# Refining a minibinder against a PadR-family regulator

The binder covers a mixed surface on the target, a transcription regulator PadR N-terminal domain-containing protein. Helices there present tyrosines and positively charged side chains, while two strands and their proline-containing loop extend the site. The binder is a helical protein of 76 residues.

Target sequence: MAMNDPDAYLKKFQKELSAGTVSLALLAVLAQADAPLYGYLIAKRLERLDGVLSGKQSALYPVLRNLEGAGLLQSHVEPSASGPPRRYYRITETGRDCLRAWTAAWRATRDSVDSVLEGTHS

Starting binder: SLMEKVREFARDNPDDIIFVVEFVYEEAKEGLSEDLIDDIEETLRANLGGDPENEAAIRALIRRLRELLAEKEAAQ

Modelled complex:
Amino acid sequence: MAMNDPDAYLKKFQKELSAGTVSLALLAVLAQADAPLYGYLIAKRLERLDGVLSGKQSALYPVLRNLEGAGLLQSHVEPSASGPPRRYYRITETGRDCLRAWTAAWRATRDSVDSVLEGTHS
Amino acid sequence: SLMEKVREFARDNPDDIIFVVEFVYEEAKEGLSEDLIDDIEETLRANLGGDPENEAAIRALIRRLRELLAEKEAAQ
Repeated sequence: MAMNDPDAYLKKFQKELSAGTVSLALLAVLAQADAPLYGYLIAKRLERLDGVLSGKQSALYPVLRNLEGAGLLQSHVEPSASGPPRRYYRITETGRDCLRAWTAAWRATRDSVDSVLEGTHS
Repeated sequence: SLMEKVREFARDNPDDIIFVVEFVYEEAKEGLSEDLIDDIEETLRANLGGDPENEAAIRALIRRLRELLAEKEAAQ
């Protein structure tokens, strides 16, 4: 990374913002789904969310694994007749409780930051 | 490129062969050639080979990609 590259600072900010929000988006996507979702489909759905969540799809599995290890998700593997086996994820009841609490925390943070940002345009 | 994504996925997910082969299949199936399939196999074995479960999953993926390529060529 070049030491005086303004684009490098923006990329760093975007990466940090994504790291703080991707778990919330993952839980929300799974909570809204009618059925368990496999990894590739989760990655494609998140790719469509502009900004914070777009980018490096290969980094999503560690987040899924961490959320499962915390008991917020569960997974199972199903064979597929047309392709390789798929790992399907679903949100747990604990995950739904966390989604609710995390959503409230995000909205409080969003409102506070937006309030400060409006001051820069006053 | 696809091969950059394949290397990235293999490097970033060394402990989940299912996710790696799943992603590679879905991304590669639209632009298959014998050379691409050979490159995928070489890259996956170089990064994830040696483990019997990984070897079996890689072999199954490559077989499916070659079958799909043959189907597409027959449809032309």

All structures and binding outcomes here are computed, and none is measured in an experiment. Each design is made from the best so far, the current lead, and compared with it. Edits always refer to the binder.

## 1. D16G and A56E

The binder's loop residue Asp16 rests against the target's Tyr61, while Ala56, in helix 4, makes no steady contact. The design comes out ahead in the prediction and becomes the current lead, carrying both edits forward.

Gly16 only grazes Tyr61, and Glu56 stays off the target. Elsewhere, the binder's Glu8 gains a hydrogen bond to target Ser58, though its Glu27 loses a salt bridge to Lys44. Glycine may let the loop settle more comfortably, but either edit could be responsible.

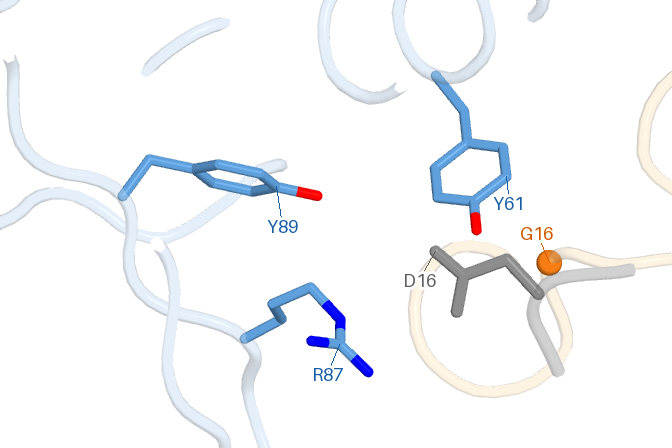
D16G near Tyr61, Arg87 and Tyr89, with the old side chain in gray, the new one in orange and target residues in blue. Dashes in these pictures mark polar contacts in a single prediction; some don't hold up in repeat predictions, and the text doesn't count them.

## 2. D15E and G16F

In the same loop, Asp15 forms a salt bridge with the target's Arg65, and Gly16 brushes Tyr61. By the model, this design is far less likely to bind.

Glu15 keeps the bridge, and Phe16 lies against Tyr61 and Arg65, but Glu8 loses its new hydrogen bond. A bulky ring may disturb the loop enough to outweigh the added contact.

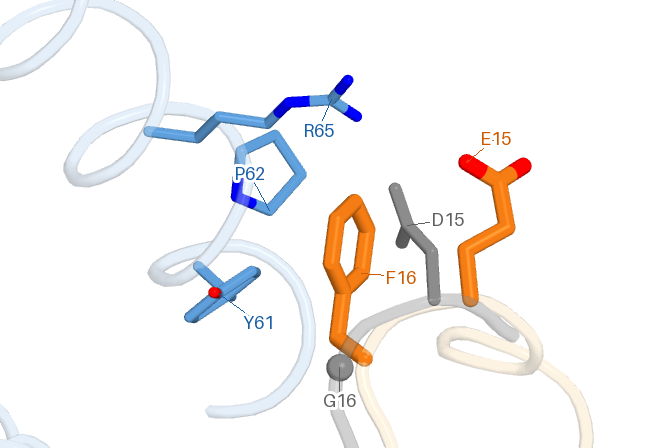
D15E and G16F beside target Tyr61, Pro62 and Arg65.

## 3. Y25N and A57M

Tyr25, in helix 2, hydrogen-bonds to the backbone of target Ser82 and covers Gly83 and Pro84. Ala57, in helix 4, has no lasting contact. The prediction puts this design ahead, so both edits enter the current lead.

Asn25 touches only Pro84, and Met57 reaches Pro85. The binder's Ile18 also gains Pro85 and Arg87, and its Leu61 meets Pro84. Together, the edits seem to let the target's prolines nestle among nonpolar side chains.

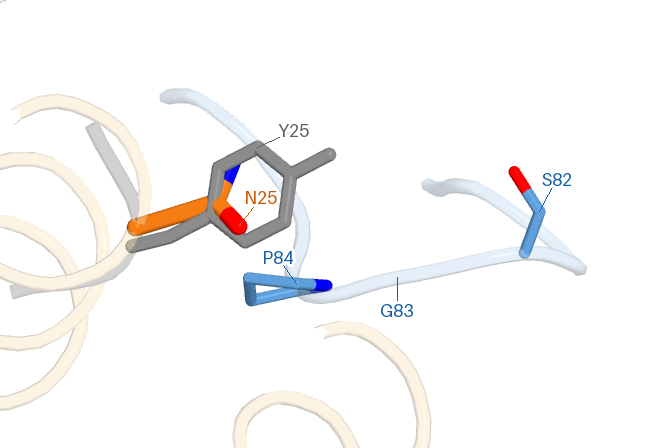
Y25N next to target Ser82, Gly83 and Pro84.

## 4. F9R and L61Q

Phe9, in helix 1, lies on the target's Gln57 and Ser58, and Leu61, in helix 4, on Pro84. The design falls far behind in the prediction.

The model finds no convincing placement for it. Both edits make a hydrophobic residue polar, which could harm the interface or the binder's own fold.

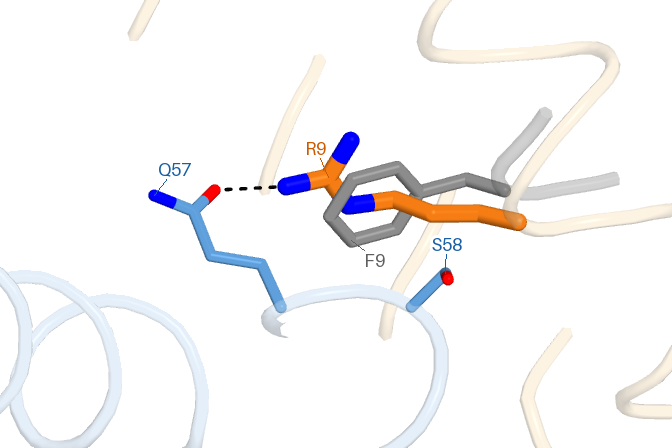
F9R beside target Gln57 and Ser58.

## 5. E8G and E27P

Glu8 contacts the target's Lys56 and hydrogen-bonds to Ser58. In the current lead, Glu27 hydrogen-bonds to Tyr40 and again pairs with Lys44. The model rates binding as much less likely.

Gly8 loses steady contact, and Pro27 merely leans on Tyr40. Besides removing polar interactions, glycine and proline both tend to destabilize helices, so there are several plausible causes.

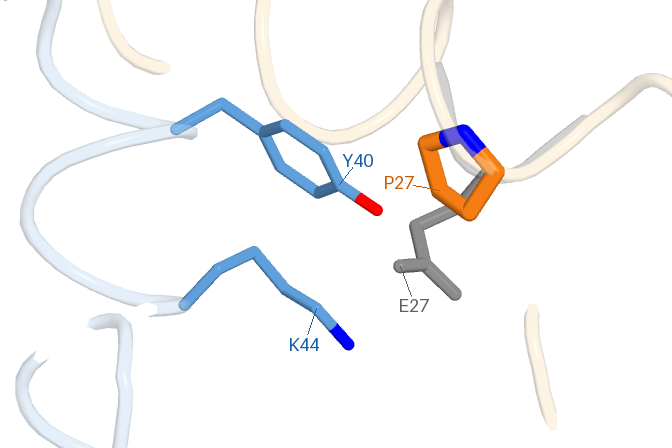
E27P with target Tyr40 and Lys44.

## 6. E27H and M57A

These edits replace Glu27, the partner of target Tyr40 and Lys44, and Met57, which touches Pro85. The result comes out behind in the prediction.

His27 stays against Tyr40 without the hydrogen bond or salt bridge, and Ala57 only skims Pro84. Either the missing charge or the shorter reach could explain the setback.

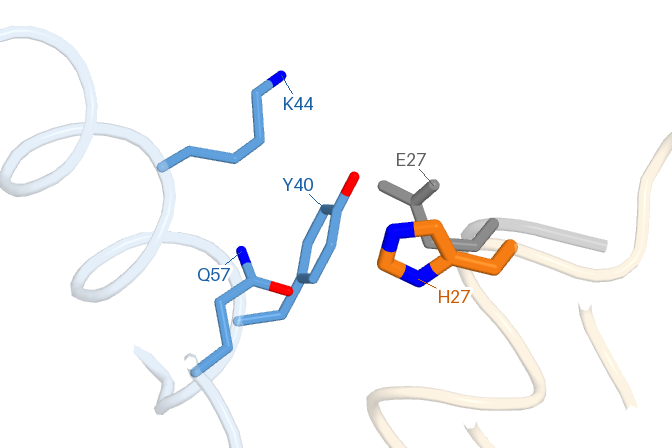
E27H among target Tyr40, Lys44 and Gln57.

## 7. D12S and E22K

Asp12, in helix 1, pairs with the target's Lys56 and hydrogen-bonds to Ser58. Glu22, in helix 2, sits against Tyr38 and Arg86 and hydrogen-bonds to the backbone of Gly39 and Arg87. This design is far less likely to bind, by the model.

No reliable arrangement emerges. Removing two acids and adding a lysine probably suits this positively charged surface poorly.

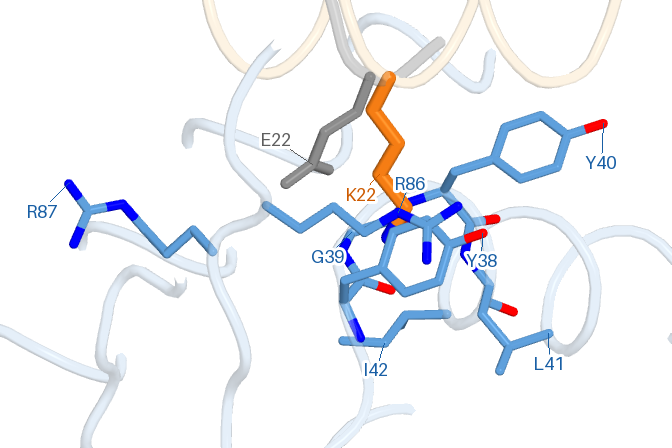
E22K laid onto the current lead's pose, near target Tyr38, Gly39, Tyr40, Arg86 and Arg87.

## 8. D15E and A60L

Asp15 bridges to the target's Arg65 and makes a backbone hydrogen bond with Tyr61. Ala60, in helix 4, lightly touches Gly83 and Pro84. The design comes out about level in the prediction, and neither edit is kept.

Glu15 retains the salt bridge without the hydrogen bond, and Leu60 rests on Pro84. Since D15E is tolerated here, G16F becomes the likelier cause of the drop in design 2.

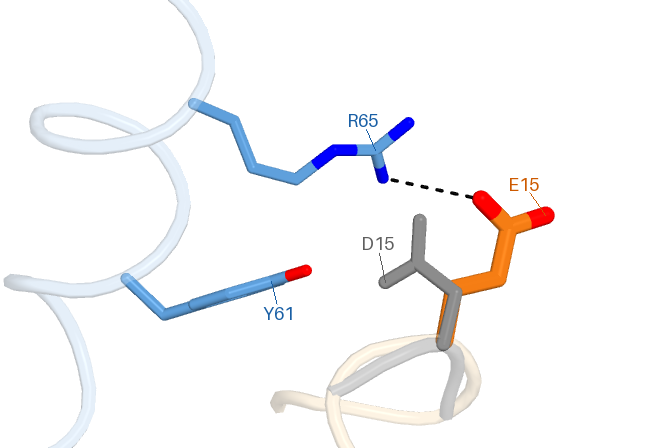
D15E beside target Tyr61 and Arg65.

## 9. F19E and L61F

Phe19, in helix 2, lies against the target's Gly39, Leu60 and Tyr61, while the binder's Leu61 contacts Pro84. The model makes this design less likely to bind.

Glu19 keeps Tyr61 and gains a salt bridge to Arg87, and Phe61 still meets Pro84. However, Glu8 lets go of Ser58. A new charge pair may be poor compensation for a ring covering a partly nonpolar patch, though L61F could contribute too.

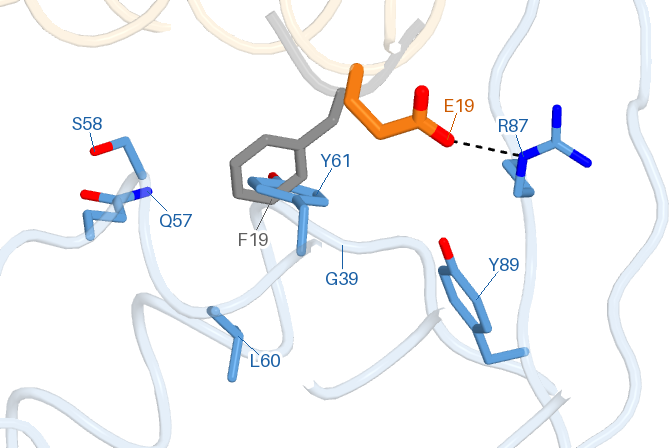
F19E surrounded by target Gly39, Leu60, Tyr61 and Arg87.

## 10. G16S and N25Y

Gly16 is in faint contact with the target's Tyr61, and Asn25 sits on Pro84. With these edits, the design trails the current lead in the prediction.

Ser16 presses on Tyr61, and Tyr25 recovers its hydrogen bond to the Ser82 backbone. Meanwhile, the binder's Ile18 loses Pro85, and the hydrogen bonds from Glu8 and Asp15 disappear. Local gains seem to cost fit elsewhere.

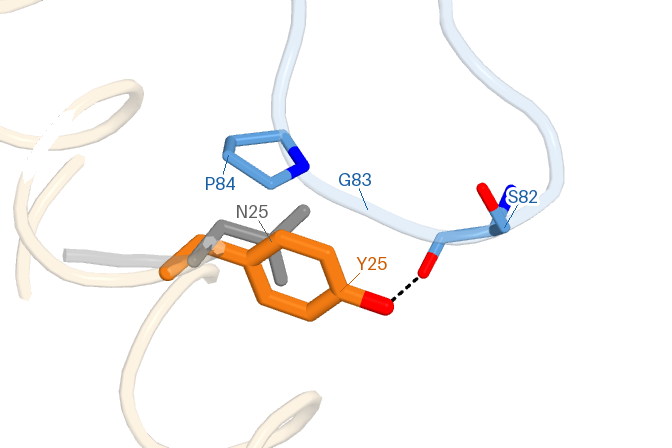
N25Y alongside target Ser82, Gly83 and Pro84.

## 11. N13I and L61A

The loop residue Asn13 hydrogen-bonds to the backbone of target Ser58 and touches Tyr61. The binder's Leu61 rests on Pro84. The prediction places this design far behind.

Its position on the target is uncertain. Isoleucine cannot make asparagine's side-chain hydrogen bond, and alanine offers much less nonpolar surface than leucine, so either edit may be costly.

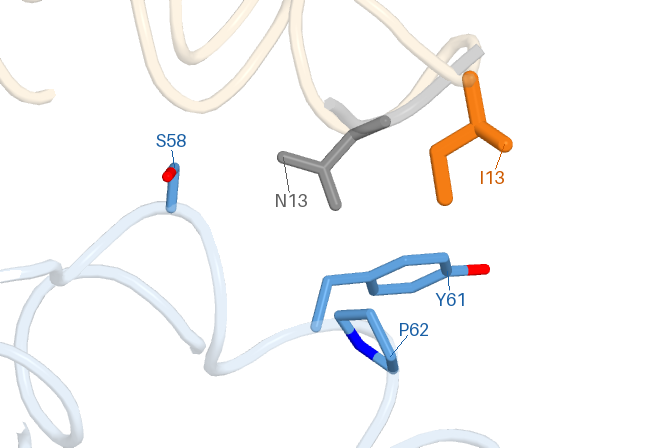
N13I superimposed on the current lead's pose, with target Ser58, Tyr61 and Pro62.

## 12. R64Q

Arg64, in helix 4, runs along the target's Ser82, Gly83 and Pro84. With glutamine there, the design is about as likely to bind, by the model, and the current lead stands.

Gln64 keeps Ser82 and Gly83 and hydrogen-bonds to the Ser82 backbone. The positive charge appears dispensable.

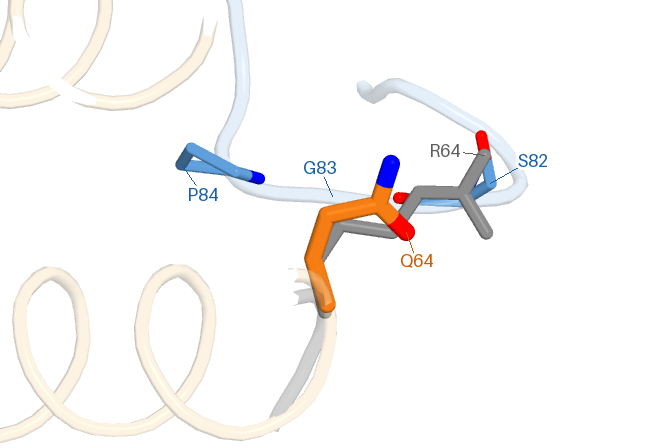
R64Q against target Ser82, Gly83 and Pro84.

## 13. R64S

The same arginine, lying along that target loop, now becomes serine. The prediction is essentially unchanged, so Arg64 stays.

Ser64 makes only a hydrogen bond to the Ser82 backbone. Length seems to matter as little as charge at this position.

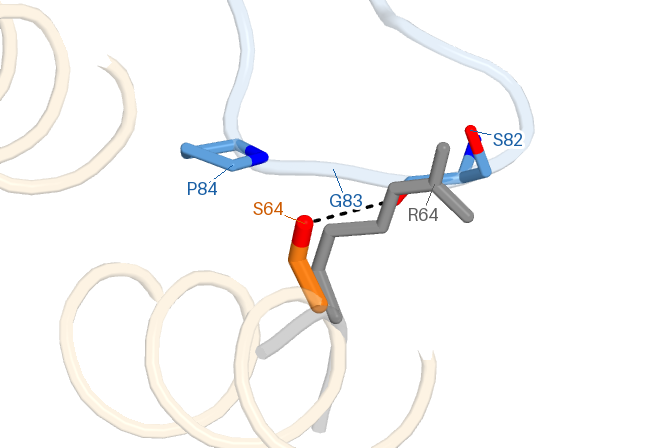
R64S near target Ser82, Gly83 and Pro84.

## 14. G16I and I18K

Gly16 grazes the target's Tyr61, and Ile18, in helix 2, fits against Val77, Pro85, Arg86 and Arg87. Binding becomes far less likely, by the model.

The complex has no dependable pose. Lysine would bring positive charge to a nonpolar contact beside arginines, while isoleucine may strain a loop that accommodates glycine.

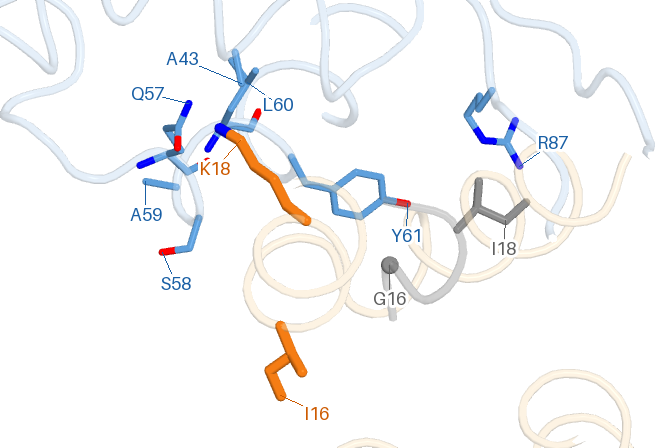
G16I and I18K laid onto the current lead's pose, near target Ser58, Leu60, Tyr61 and Arg87.

## 15. E22R

Glu22 lies against the target's Tyr38 and Arg86 and bonds to the backbone at Gly39 and Arg87. Changing it alone to arginine leaves the design far behind in the prediction.

As with E22K, the model cannot place the binder with confidence, and here no second edit shares the blame. Glutamate accepts hydrogen bonds from backbone amides and complements nearby arginines. A positive side chain would likely do neither.

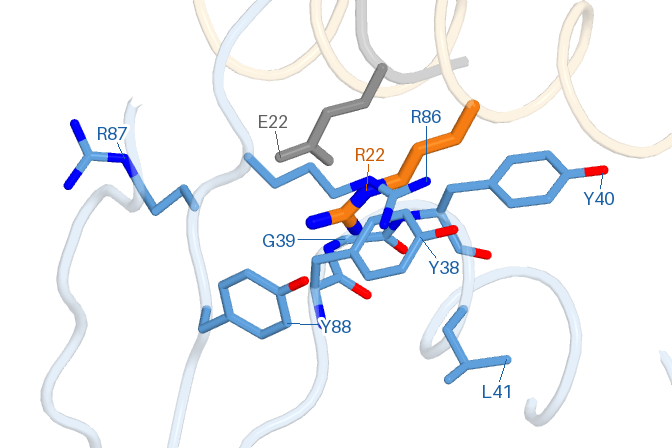
E22R overlaid on the current lead's pose, among target Tyr38, Gly39, Tyr40, Arg86 and Arg87.

## 16. V21L

Val21, in helix 2, touches the target's Pro84. The leucine version comes out ahead in the prediction and becomes the current lead.

Leu21 contacts the same proline, and neighboring Glu22 regains a hydrogen bond to the Tyr40 backbone that was lost in design 3. Leucine reaches farther and suits helices better than valine, so it may improve both the fit and the seating of helix 2.

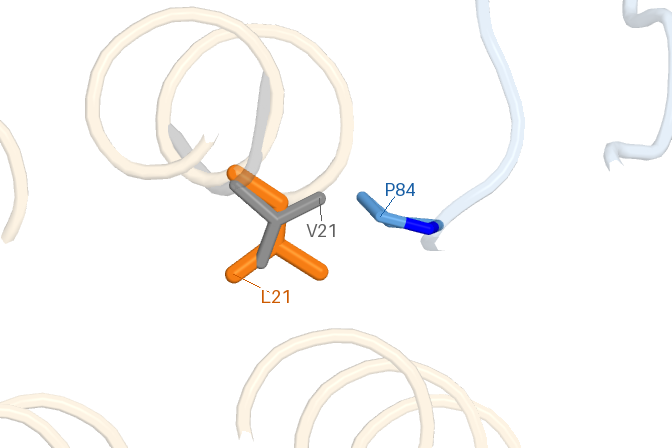
V21L beside target Pro84.

## 17. M57I

Met57 rests on the target's Pro85. With isoleucine in its place, the design is less likely to bind, by the model.

Ile57 still touches Pro85, so the contacts do not explain the difference. Branching close to the backbone may make it a more awkward fit than flexible methionine.

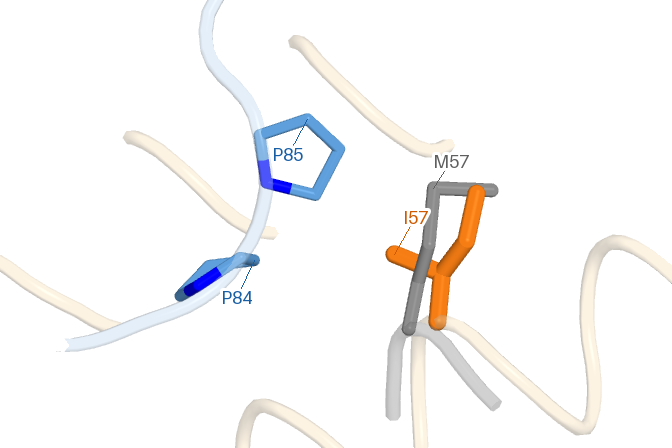
M57I next to target Pro84 and Pro85.

## 18. F19T and E27W

Phe19 covers the target's Gly39, Ser58 and Tyr61, and Glu27 engages Tyr40 and Lys44. The pair of edits puts the design behind in the prediction.

Thr19 retains only Tyr61, and Trp27 shifts to hydrogen-bond with Gln57. In helix 1, Glu8 loses Ser58 and Asp12 loses its bridge to Lys56. The new bond apparently cannot offset these losses, which could stem from either edit.

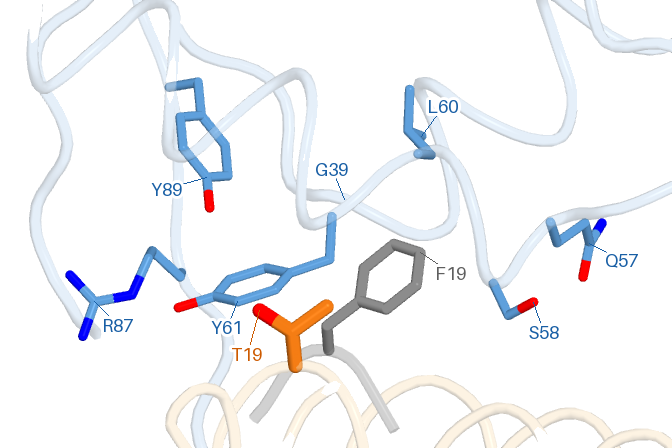
F19T amid target Gly39, Ser58, Leu60 and Tyr61.

## 19. F23Y and M57L

Phe23, in helix 2, lies against the target's Tyr40, and Met57 against Pro85. The design draws roughly even in the prediction, and the current lead is retained.

Tyr23 and Leu57 keep those same partners. Leucine branches farther from the backbone than isoleucine, which may be why it seems tolerated, although F23Y could mask a cost.

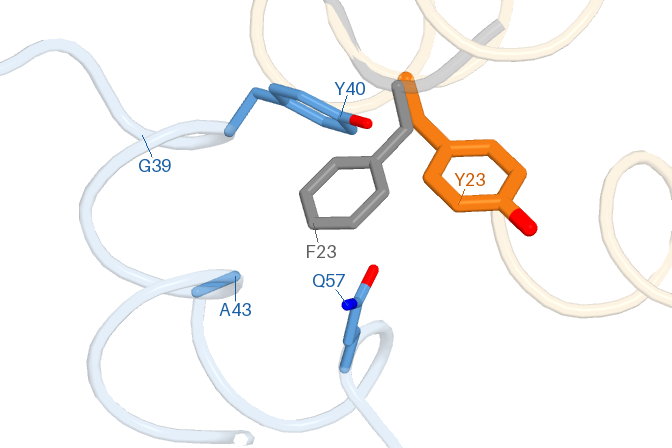
F23Y near target Gly39, Tyr40, Ala43 and Gln57.

## The resulting binder

Design 16 is the best overall, carrying D16G, V21L, Y25N, A56E and A57M. It comes out far ahead of the starting binder in the prediction, with a confidently modelled interface.

Final sequence: SLMEKVREFARDNPDGIIFVLEFVNEEAKEGLSEDLIDDIEETLRANLGGDPENEEMIRALIRRLRELLAEKEAAQ

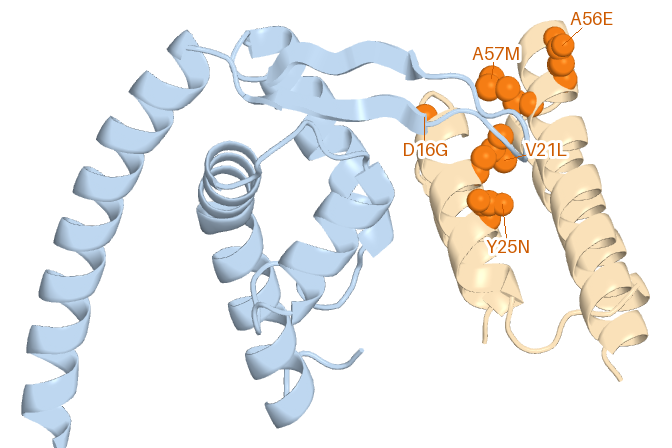
The final complex, with the target in pale blue, the binder in pale orange and side chains that differ from the start as orange spheres.

## What this target wants

The predictions favor acidic binder residues facing the target's positive charges and hydrogen-bond donors. The clearest case is Glu22, which bonds to the backbone of Gly39, Tyr40 and Arg87. Around it, Asp12 pairs with Lys56, Asp15 with Arg65, Glu26 with Arg86 and Glu27 with Lys44, while Glu8 and Asn13 hold Ser58.

They also favor nonpolar side chains around the target's Pro84 and Pro85: Ile18, Leu21, Leu61 and Met57, where leucine may also serve. Aromatic rings at binder positions 9, 19 and 23 cover the target's helices. Gly16 and Asn25 belong to the favored combination, and position 64 accepts arginine, glutamine or serine.

The model argues against positive charge at position 22 and isoleucine at 57. Less certainly, because the evidence comes from paired edits, it disfavors side chains at 16, polar replacements for the hydrophobic contacts, and helix-breaking residues at 8 and 27. An added contact is not enough when its predicted price is a poorer fit elsewhere.